Biochemist: The target is an archaeal transposase InsH N-terminal domain-containing protein.

Target sequence: MALKEDRIGQTWLVPQRLIDFIPGNHICYFVANLVEELDFREIDQKYMHTPGEAAYSRRMLLRIVIMASIDGIFSSRRIARLAEENLVYMYLSGMDKPDFRTINRFKIECGDQIEEAFKMTVKIARKWKL

Starting minibinder: QEAVKEFLKEFQKESTESNDELQEIREEGSPEDILIAAIFRLILYFAKQEKFSKGYDEDEKIKIFFEMDDELEKMEEQ

The predicted pose of the binder on its target:
């Protein structure tokens, strides 16, 4: 048989996870692991006196910004669209849909988090080389 | 506005060179090497953005950052 059956609209009988559709060797899993290992306590204390509503997780915002850099994407509007439509970015965002204003303001404020991510990445690279 | 376009033109030139290097790393490099390159690129971008915005008041900085995002989207659509 030369043609595959078209299965658009097929109902799944087993619960599916986003990771079931993302290749197991995708770099996004390393991004998630890196950000999970970061210590946000000092950074959270720095921002605790500006109470807000249920703000989006800074870990989540950092994950999608780092992944976007790997993909060569810097526009907050494009990142927001990816978080709505792209399986990898949906996984990294935890199915949240931050708007472009939220992402752009995070980029303005994220210098400390980016420096910690760099330090952790170097530490991990040295550990894995040996 | 014209200064924003000039800043982004320089960033795009540097980003294109960095993207070529990152593409080589993605083909042969470890996940750690990919992450190091991508995060270093973010550090450079934010350092340049901070320098570019120096001397503007807060309201102007916010407008400039959103203008940068609009121009980035246009440049990246290619």
């Amino acid at each position: 048989m030369a043609l595959k059956e078209d299965r658009i609209g097929q109902t799944w009988l087993v619960p599916q996870r986003l990771i079931d559709f993302i290749p197991g060797n995708h770099i996004c899993y390393f991004v998630a692991n890196l950000v999970e290992e970061l210590d946000f306590r000092e950074i959270d204390q720095k921002y605790m006196h500006t109470p807000g509503e249920a703000a989006y997780s800074r870990r989540m915002l950092l994950r999608i910004v780092i992944m976007a850099s790997i993909d060569g994407i810097f526009s907050s509007r494009r990142i927001a669209r990816l978080a709505e439509e792209n399986l990898v970015y949906m996984y990294l965002s935890g199915m949240d849909k931050p708007d472009f204003r939220t992402i752009n303001r995070f980029k303005i404020e994220c210098g400390d988090q980016i420096e910690e991510a760099f330090k952790m990445t170097v530490k991990i690279a040295r550990k894995w080389k040996l | 506005q014209e200064a924003v376009k000039e800043f982004l033109k320089e960033f795009q030139k540097e980003s294109t060179e960095s993207n070529d290097e990152l593409q080589e790393i993605r083909e042969e490099g470890s996940p750690e090497d990919i992450l190091i390159a991508a995060i270093f690129r973010l550090i450079l971008y934010f350092a340049k953005q901070e320098k570019f915005s120096k001397g503007y008041d807060e309201d102007e900085k916010i407008k400039i950052f959103f203008e940068m995002d609009d121009e980035l989207e246009k440049m990246e659509e290619q």

Structural biologist: Every structure here, and every verdict on whether binding rises, falls or holds, is computed rather than measured.

Biochemist: The first variant takes the binder's Phe65 to Ile, in helix 3. What happens?

Structural biologist: Binding is expected to stay about the same. Ile still touches the target's Ile108 and rests against Asn104, though its backbone hydrogen bond to Asn104 goes. A smaller hydrophobic side chain seems adequate, and the starting design remains the baseline.

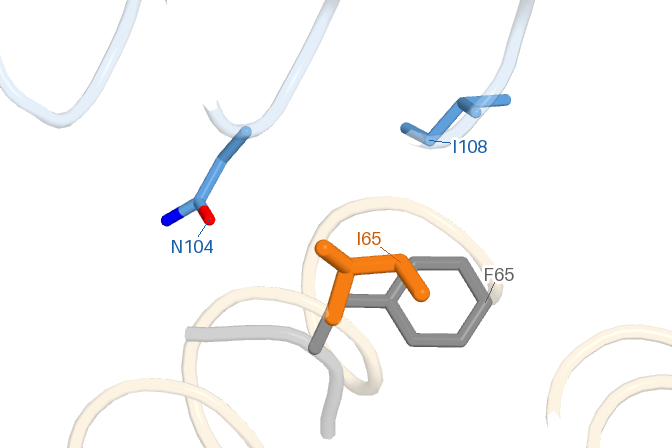
Phe65 to Ile beside the target's Asn104 and Ile108, with the old side chain gray, the new one orange and target residues blue. The close-ups each come from a single predicted structure, whose polar contacts are dashed; the discussion ignores those that don't recur across predictions.

Biochemist: And Asp69 to Ile, a turn further along?

Structural biologist: That is expected to hurt badly. Asp69 lies against the target's Ser75 and Ser76, hydrogen bonding to Ser76's side chain and backbone. The variant cannot be placed reliably on the target, perhaps because Ile offers these polar groups no partner.

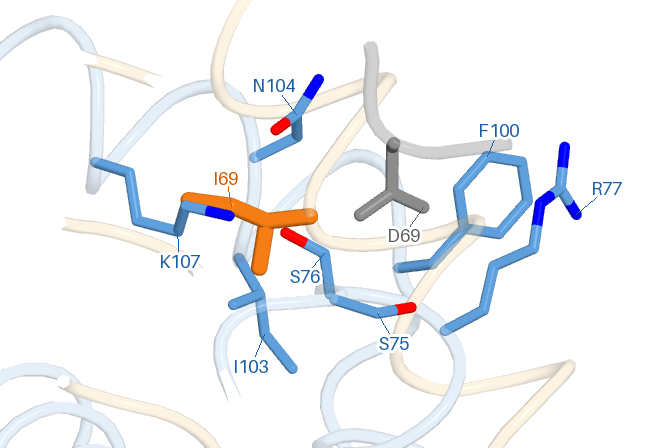
Asp69 to Ile, overlaid on the earlier design's pose, near the target's Ser75, Ser76, Asn104 and Lys107.

Biochemist: What about Pro31 to Lys, in helix 2?

Structural biologist: It is expected to help, and becomes the baseline. Pro touches only the target's Phe30. Lys keeps that contact, reaches Ile27 and hydrogen bonds to the backbone of Asn25, so its long stem and polar tip both seem useful. Elsewhere, the binder's Tyr45 gains a hydrogen bond to the target's Lys107.

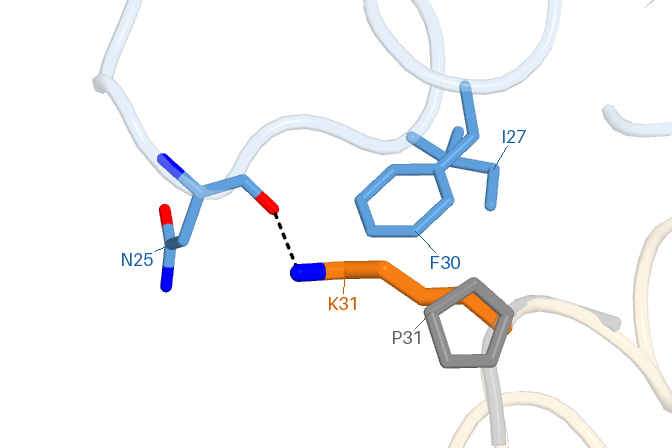
Pro31 to Lys with the target's Asn25, Ile27 and Phe30.

Biochemist: How does Ser15 to Leu fare, in helix 1?

Structural biologist: This one is expected to hurt. Ser has no consistent partner, whereas Leu reaches the target's Phe74, but the binder's Tyr45 loses its hold on Lys107. Leu may crowd a patch that is already occupied.

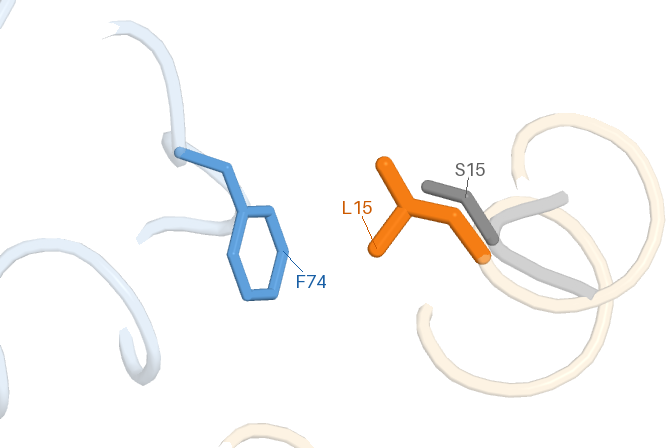
Ser15 to Leu near the target's Phe74.

Biochemist: Back in helix 2, Glu32 to Pro?

Structural biologist: Expect it to hurt binding. Glu lies along the target's Ala125 and Trp128, while Pro touches only Ala125. The binder's Tyr45 also parts from Phe74 and Lys107, suggesting that the rigid ring changes how the helix sits.

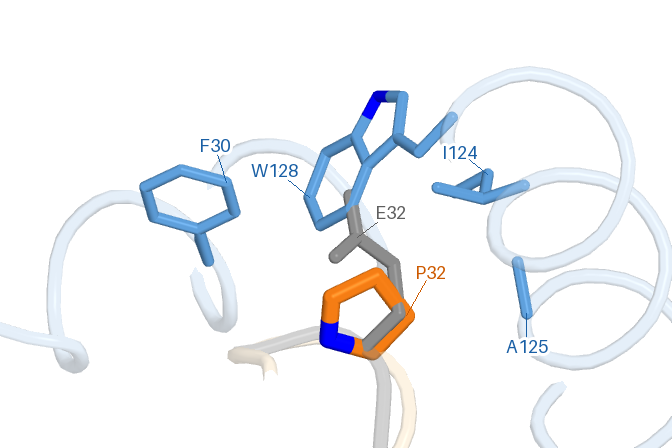
Glu32 to Pro by the target's Ala125 and Trp128.

Biochemist: What of Tyr45 to Phe in helix 2, together with Phe65 to Trp?

Structural biologist: The pair is expected to help, and both edits enter the baseline. Phe45 stays against the target's Phe74 and Lys107 without the hydroxyl's hydrogen bond. Trp65 keeps Ile108 and regains the backbone hydrogen bond to Asn104, absent in the preceding baseline. Better hydrophobic burial is plausible, but neither edit can be credited separately.

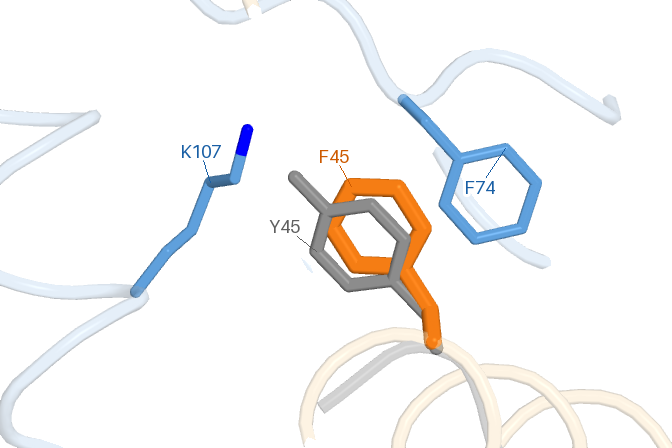
Tyr45 to Phe between the target's Phe74 and Lys107.

Biochemist: Now Leu42 to Asn and Ile43 to Leu, neighbours in helix 2.

Structural biologist: Together they are expected to hurt severely, and no trustworthy complex emerges. In the baseline, Leu42 nestles among the target's Val65, Ile66, Ser69, Phe74 and Ile114, while Ile43 meets Ile114 and Phe118. I suspect the cost of burying a polar amide in that greasy pocket, though the edits are not separated.

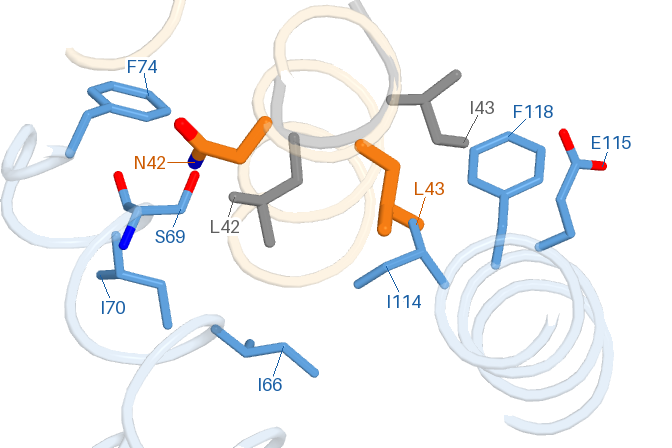
Leu42 to Asn and Ile43 to Leu, overlaid on the earlier design's pose, with the target's Ile66, Phe74, Ile114 and Phe118.

Biochemist: And Phe46 to Met, on the same helix?

Structural biologist: Little difference is expected, so Phe stays. Its ring spans the target's Lys107, Cys110 and Ile114, while Met retains only Cys110, and the binder's Trp65 loses its hydrogen bond. The contacts don't explain why this costs so little.

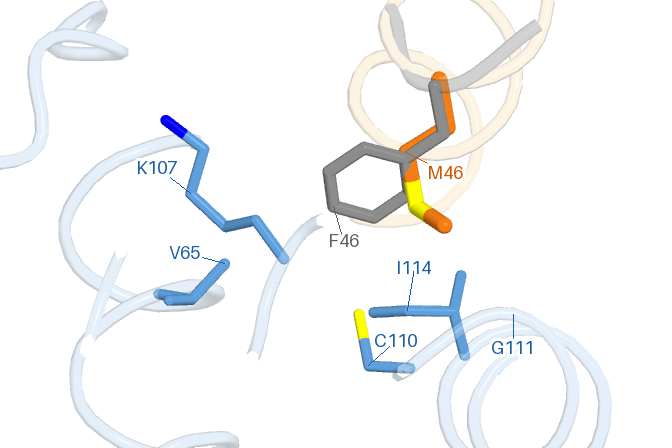
Phe46 to Met near the target's Lys107, Cys110 and Ile114.

Biochemist: What if Gln23 goes to Glu in helix 1, and Ile43 to Lys?

Structural biologist: The expected effect is neutral, and neither is kept. Position 23 has no lasting target contact either way. Lys43 gives up the target's Ile114 but still meets Phe118 and forms a salt bridge with Glu115. Its tip can apparently escape the hydrophobic patch to find an opposite charge.

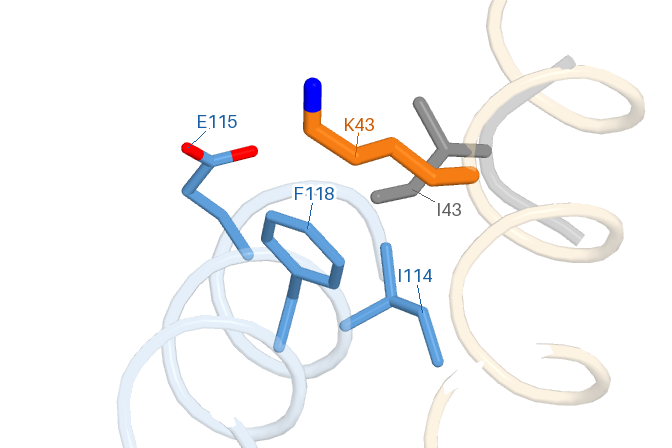
Ile43 to Lys with the target's Ile114, Glu115 and Phe118.

Biochemist: Next, Ile36 to Leu in helix 2, with Phe66 to Glu in helix 3?

Structural biologist: That combination is expected to hurt. Leu36 keeps the target's Thr121 and Val122 and adds Phe118. Phe66 lies against Phe100, Arg101 and Asn104, whereas Glu keeps Phe100 and pairs with Arg101 but leaves Asn104. The binder's Trp65 and Asp69 lose Asn104 too, which casts suspicion on the helix 3 edit.

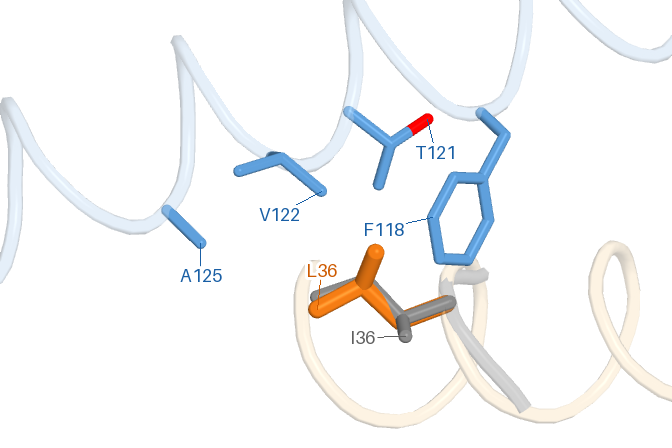
Ile36 to Leu beside the target's Phe118, Thr121 and Val122.

Biochemist: What does Gln23 to Glu do alone?

Structural biologist: Predicted binding is essentially unchanged, and Gln stays. Neither side chain engages the target consistently, so the added charge seems to matter little. This also suggests that Lys43 was tolerated in its own right.

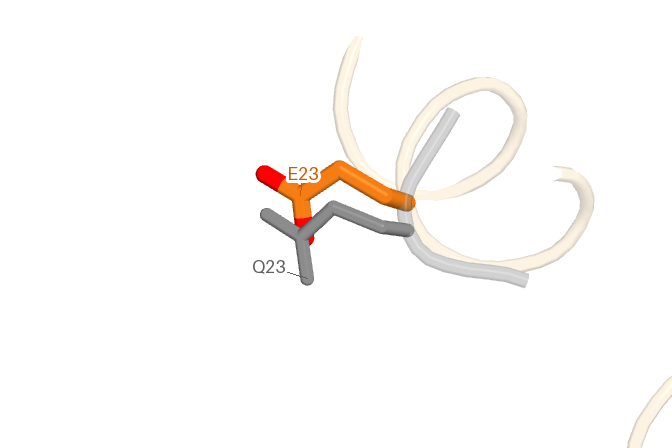
Gln23 to Glu, with no target residue near enough to draw.

Biochemist: And Glu32 to Phe combined with Phe66 to Leu?

Structural biologist: They are expected to hurt a great deal. Phe32 keeps the target's Trp128 and swaps Ala125 for Phe30 and Ile124. Leu66 keeps Phe100 and Asn104 but loses Arg101, and the binder's Trp65 and Asp69 again leave Asn104. Either edit could be responsible, and the new aromatic contacts do not rescue the pair.

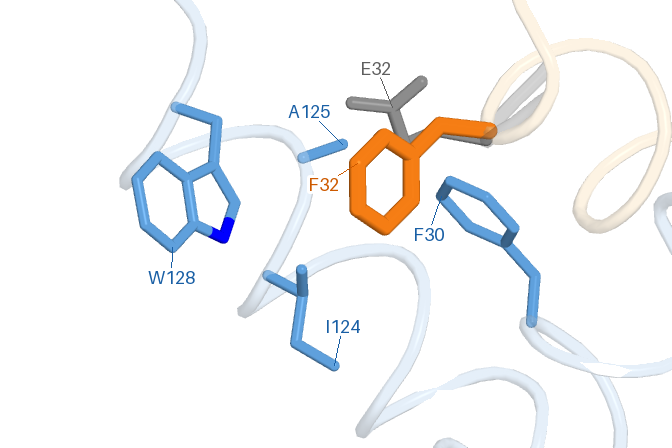
Glu32 to Phe among the target's Phe30, Ile124, Ala125 and Trp128.

Biochemist: How about Phe66 to Glu by itself?

Structural biologist: Alone, it is expected to hurt. Glu again forms a salt bridge with the target's Arg101, but positions 65, 66 and 69 all lose Asn104, and the binder's Asp69 drops a hydrogen bond to Ser76 while pairing with Arg77. The ring may seat this stretch of helix in a way that a charge cannot.

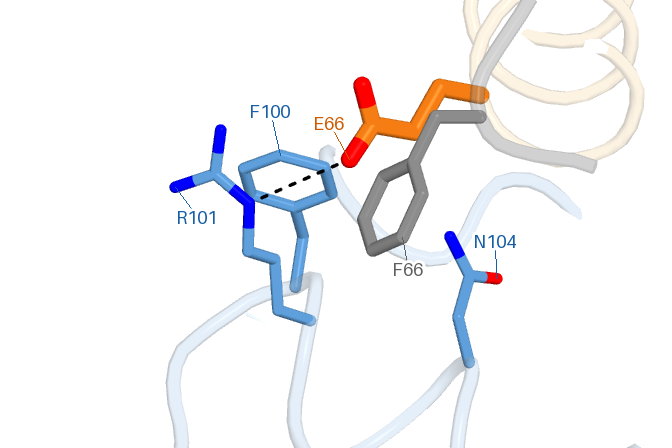
Phe66 to Glu near the target's Phe100, Arg101 and Asn104.

Biochemist: Suppose Lys31 goes to Met, and Glu76 to Trp at the end of helix 3?

Structural biologist: Those are expected to hurt greatly. Met31 keeps the target's Ile27 and Phe30 but cannot hydrogen bond to Asn25. Glu76 touches Ile73, hydrogen bonds to the backbone of Phe74 and Ser75, and pairs with Arg78, whereas Trp meets only Gly72. Losing that network looks the larger cost, though both edits remove polar contacts.

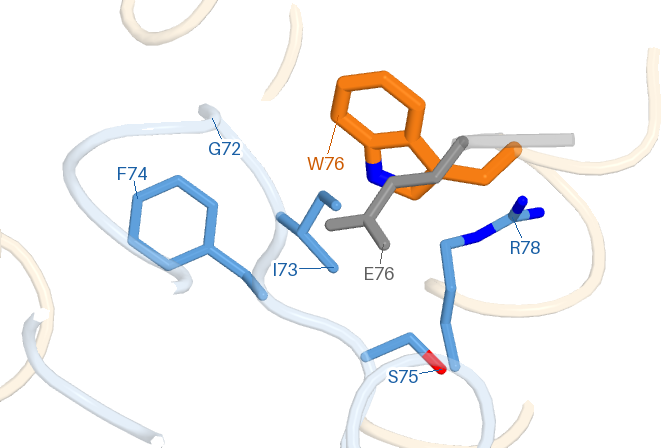
Glu76 to Trp by the target's loop from Gly72 to Ser75, and Arg78.

Biochemist: What about Leu42 to Ala, with Glu73 to Asp in helix 3?

Structural biologist: This variant is expected to hurt. Ala42 merely grazes the target's Ser69, vacating the pocket that Leu fills. Asp73 preserves the Arg77 contact and Arg81 salt bridge and adds a hydrogen bond to Ser75, but the binder's Glu76 loses Arg78. The emptied pocket is my guess, though the shorter acid may contribute.

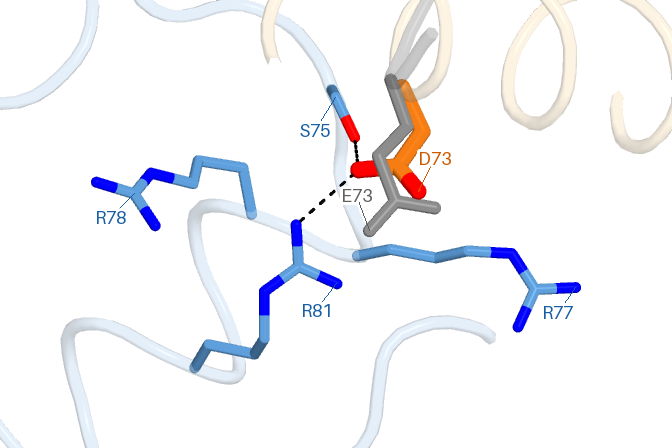
Glu73 to Asp with the target's Ser75, Arg77, Arg78 and Arg81.

Biochemist: And Ile36 to Leu on its own?

Structural biologist: It is expected to leave binding much as it is, so Ile stays. Leu adds the target's Phe118 to Thr121 and Val122, while the binder's Glu32 trades Trp128 for Ile124. Either hydrophobic shape seems to fit, supporting Glu66 as the liability in their earlier pairing.

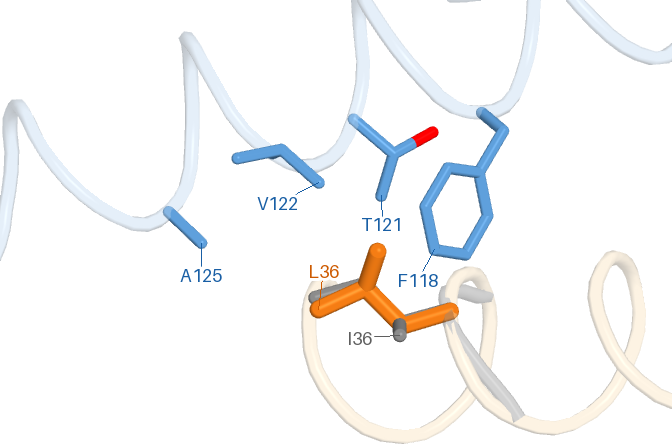
Ile36 to Leu against the target's Phe118, Thr121 and Val122.

Biochemist: Then Leu35 to Ile in helix 2, plus Ile62 to Ala in helix 3?

Structural biologist: These are expected to hurt. Ile35 keeps the target's Ile27, Phe30 and Val31 and adds Thr121. Ile62 only brushes Arg105, Ala has no stable contact, and the binder's Trp65 and Asp69 lose Asn104. Ile62 might brace its helix, or Ile35's branching might fit less well; the contacts don't settle it.

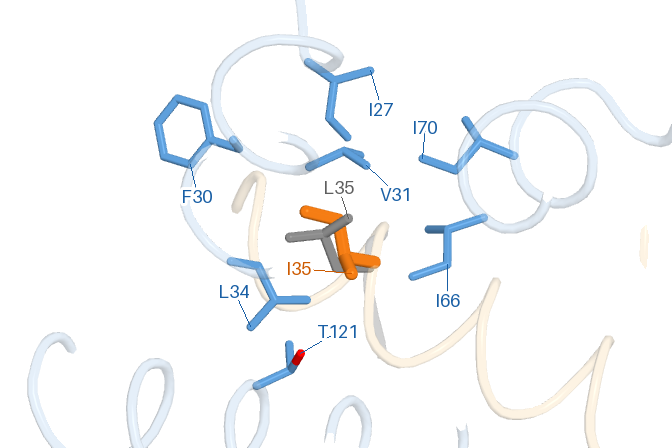
Leu35 to Ile among the target's Ile27, Phe30, Val31 and Thr121.

Biochemist: What does Glu73 to Lys do?

Structural biologist: It is expected to hurt heavily. Lys still touches the target's Arg77, but the salt bridge to Arg81 disappears, and the binder's Glu76 sits less closely against Ser75. A positive charge facing Arg77, Arg78 and Arg81 is probably repelled.

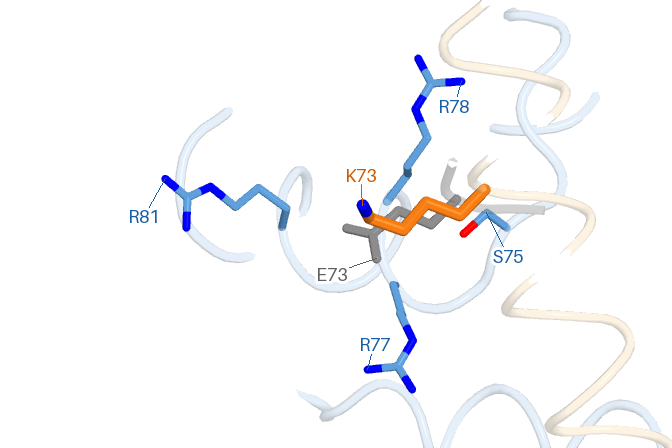
Glu73 to Lys facing the target's Arg77, Arg78 and Arg81.

Biochemist: Which design comes out best overall?

Structural biologist: The one carrying Pro31 to Lys, Tyr45 to Phe and Phe65 to Trp. It is expected to bind far better than the start, with a confidently modelled interface.

Final sequence: QEAVKEFLKEFQKESTESNDELQEIREEGSKEDILIAAIFRLILFFAKQEKFSKGYDEDEKIKIWFEMDDELEKMEEQ

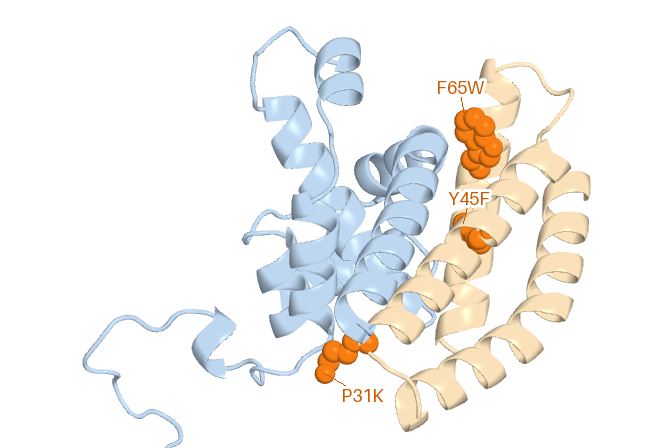
The whole final complex, with the target pale blue, the binder pale orange and side chains that differ from the start as orange spheres.

Biochemist: So what does this target want from a binder?

Structural biologist: The predictions favor a hydrophobic face on helix 2. The binder's Leu35, Ile39, Leu42 and Phe46 cover a surface running from the target's Phe30 past Ile66 to Ile114, with Phe45 against Phe74. Leu42 looks central, since both variants replacing it suffer, albeit with companion edits. Position 31 favors Lys, which offers both packing and a hydrogen bond. There is latitude for Leu at 36, Lys at 43, Met at 46 and Glu at 23.

On helix 3, they favor a hydrophobic residue at 65 and Phe at 66, then acids: Asp69 for the target's Ser76, Glu73 for Arg81, and Glu76 for Arg78 and the loop backbone beside it.

They argue against Ile at 69, Lys at 73, Glu at 66, Pro at 32 and Leu at 15, and less directly against a small or polar residue at 42 or Trp at 76. A new contact or salt bridge is no guarantee of better predicted binding when neighbouring residues lose their partners.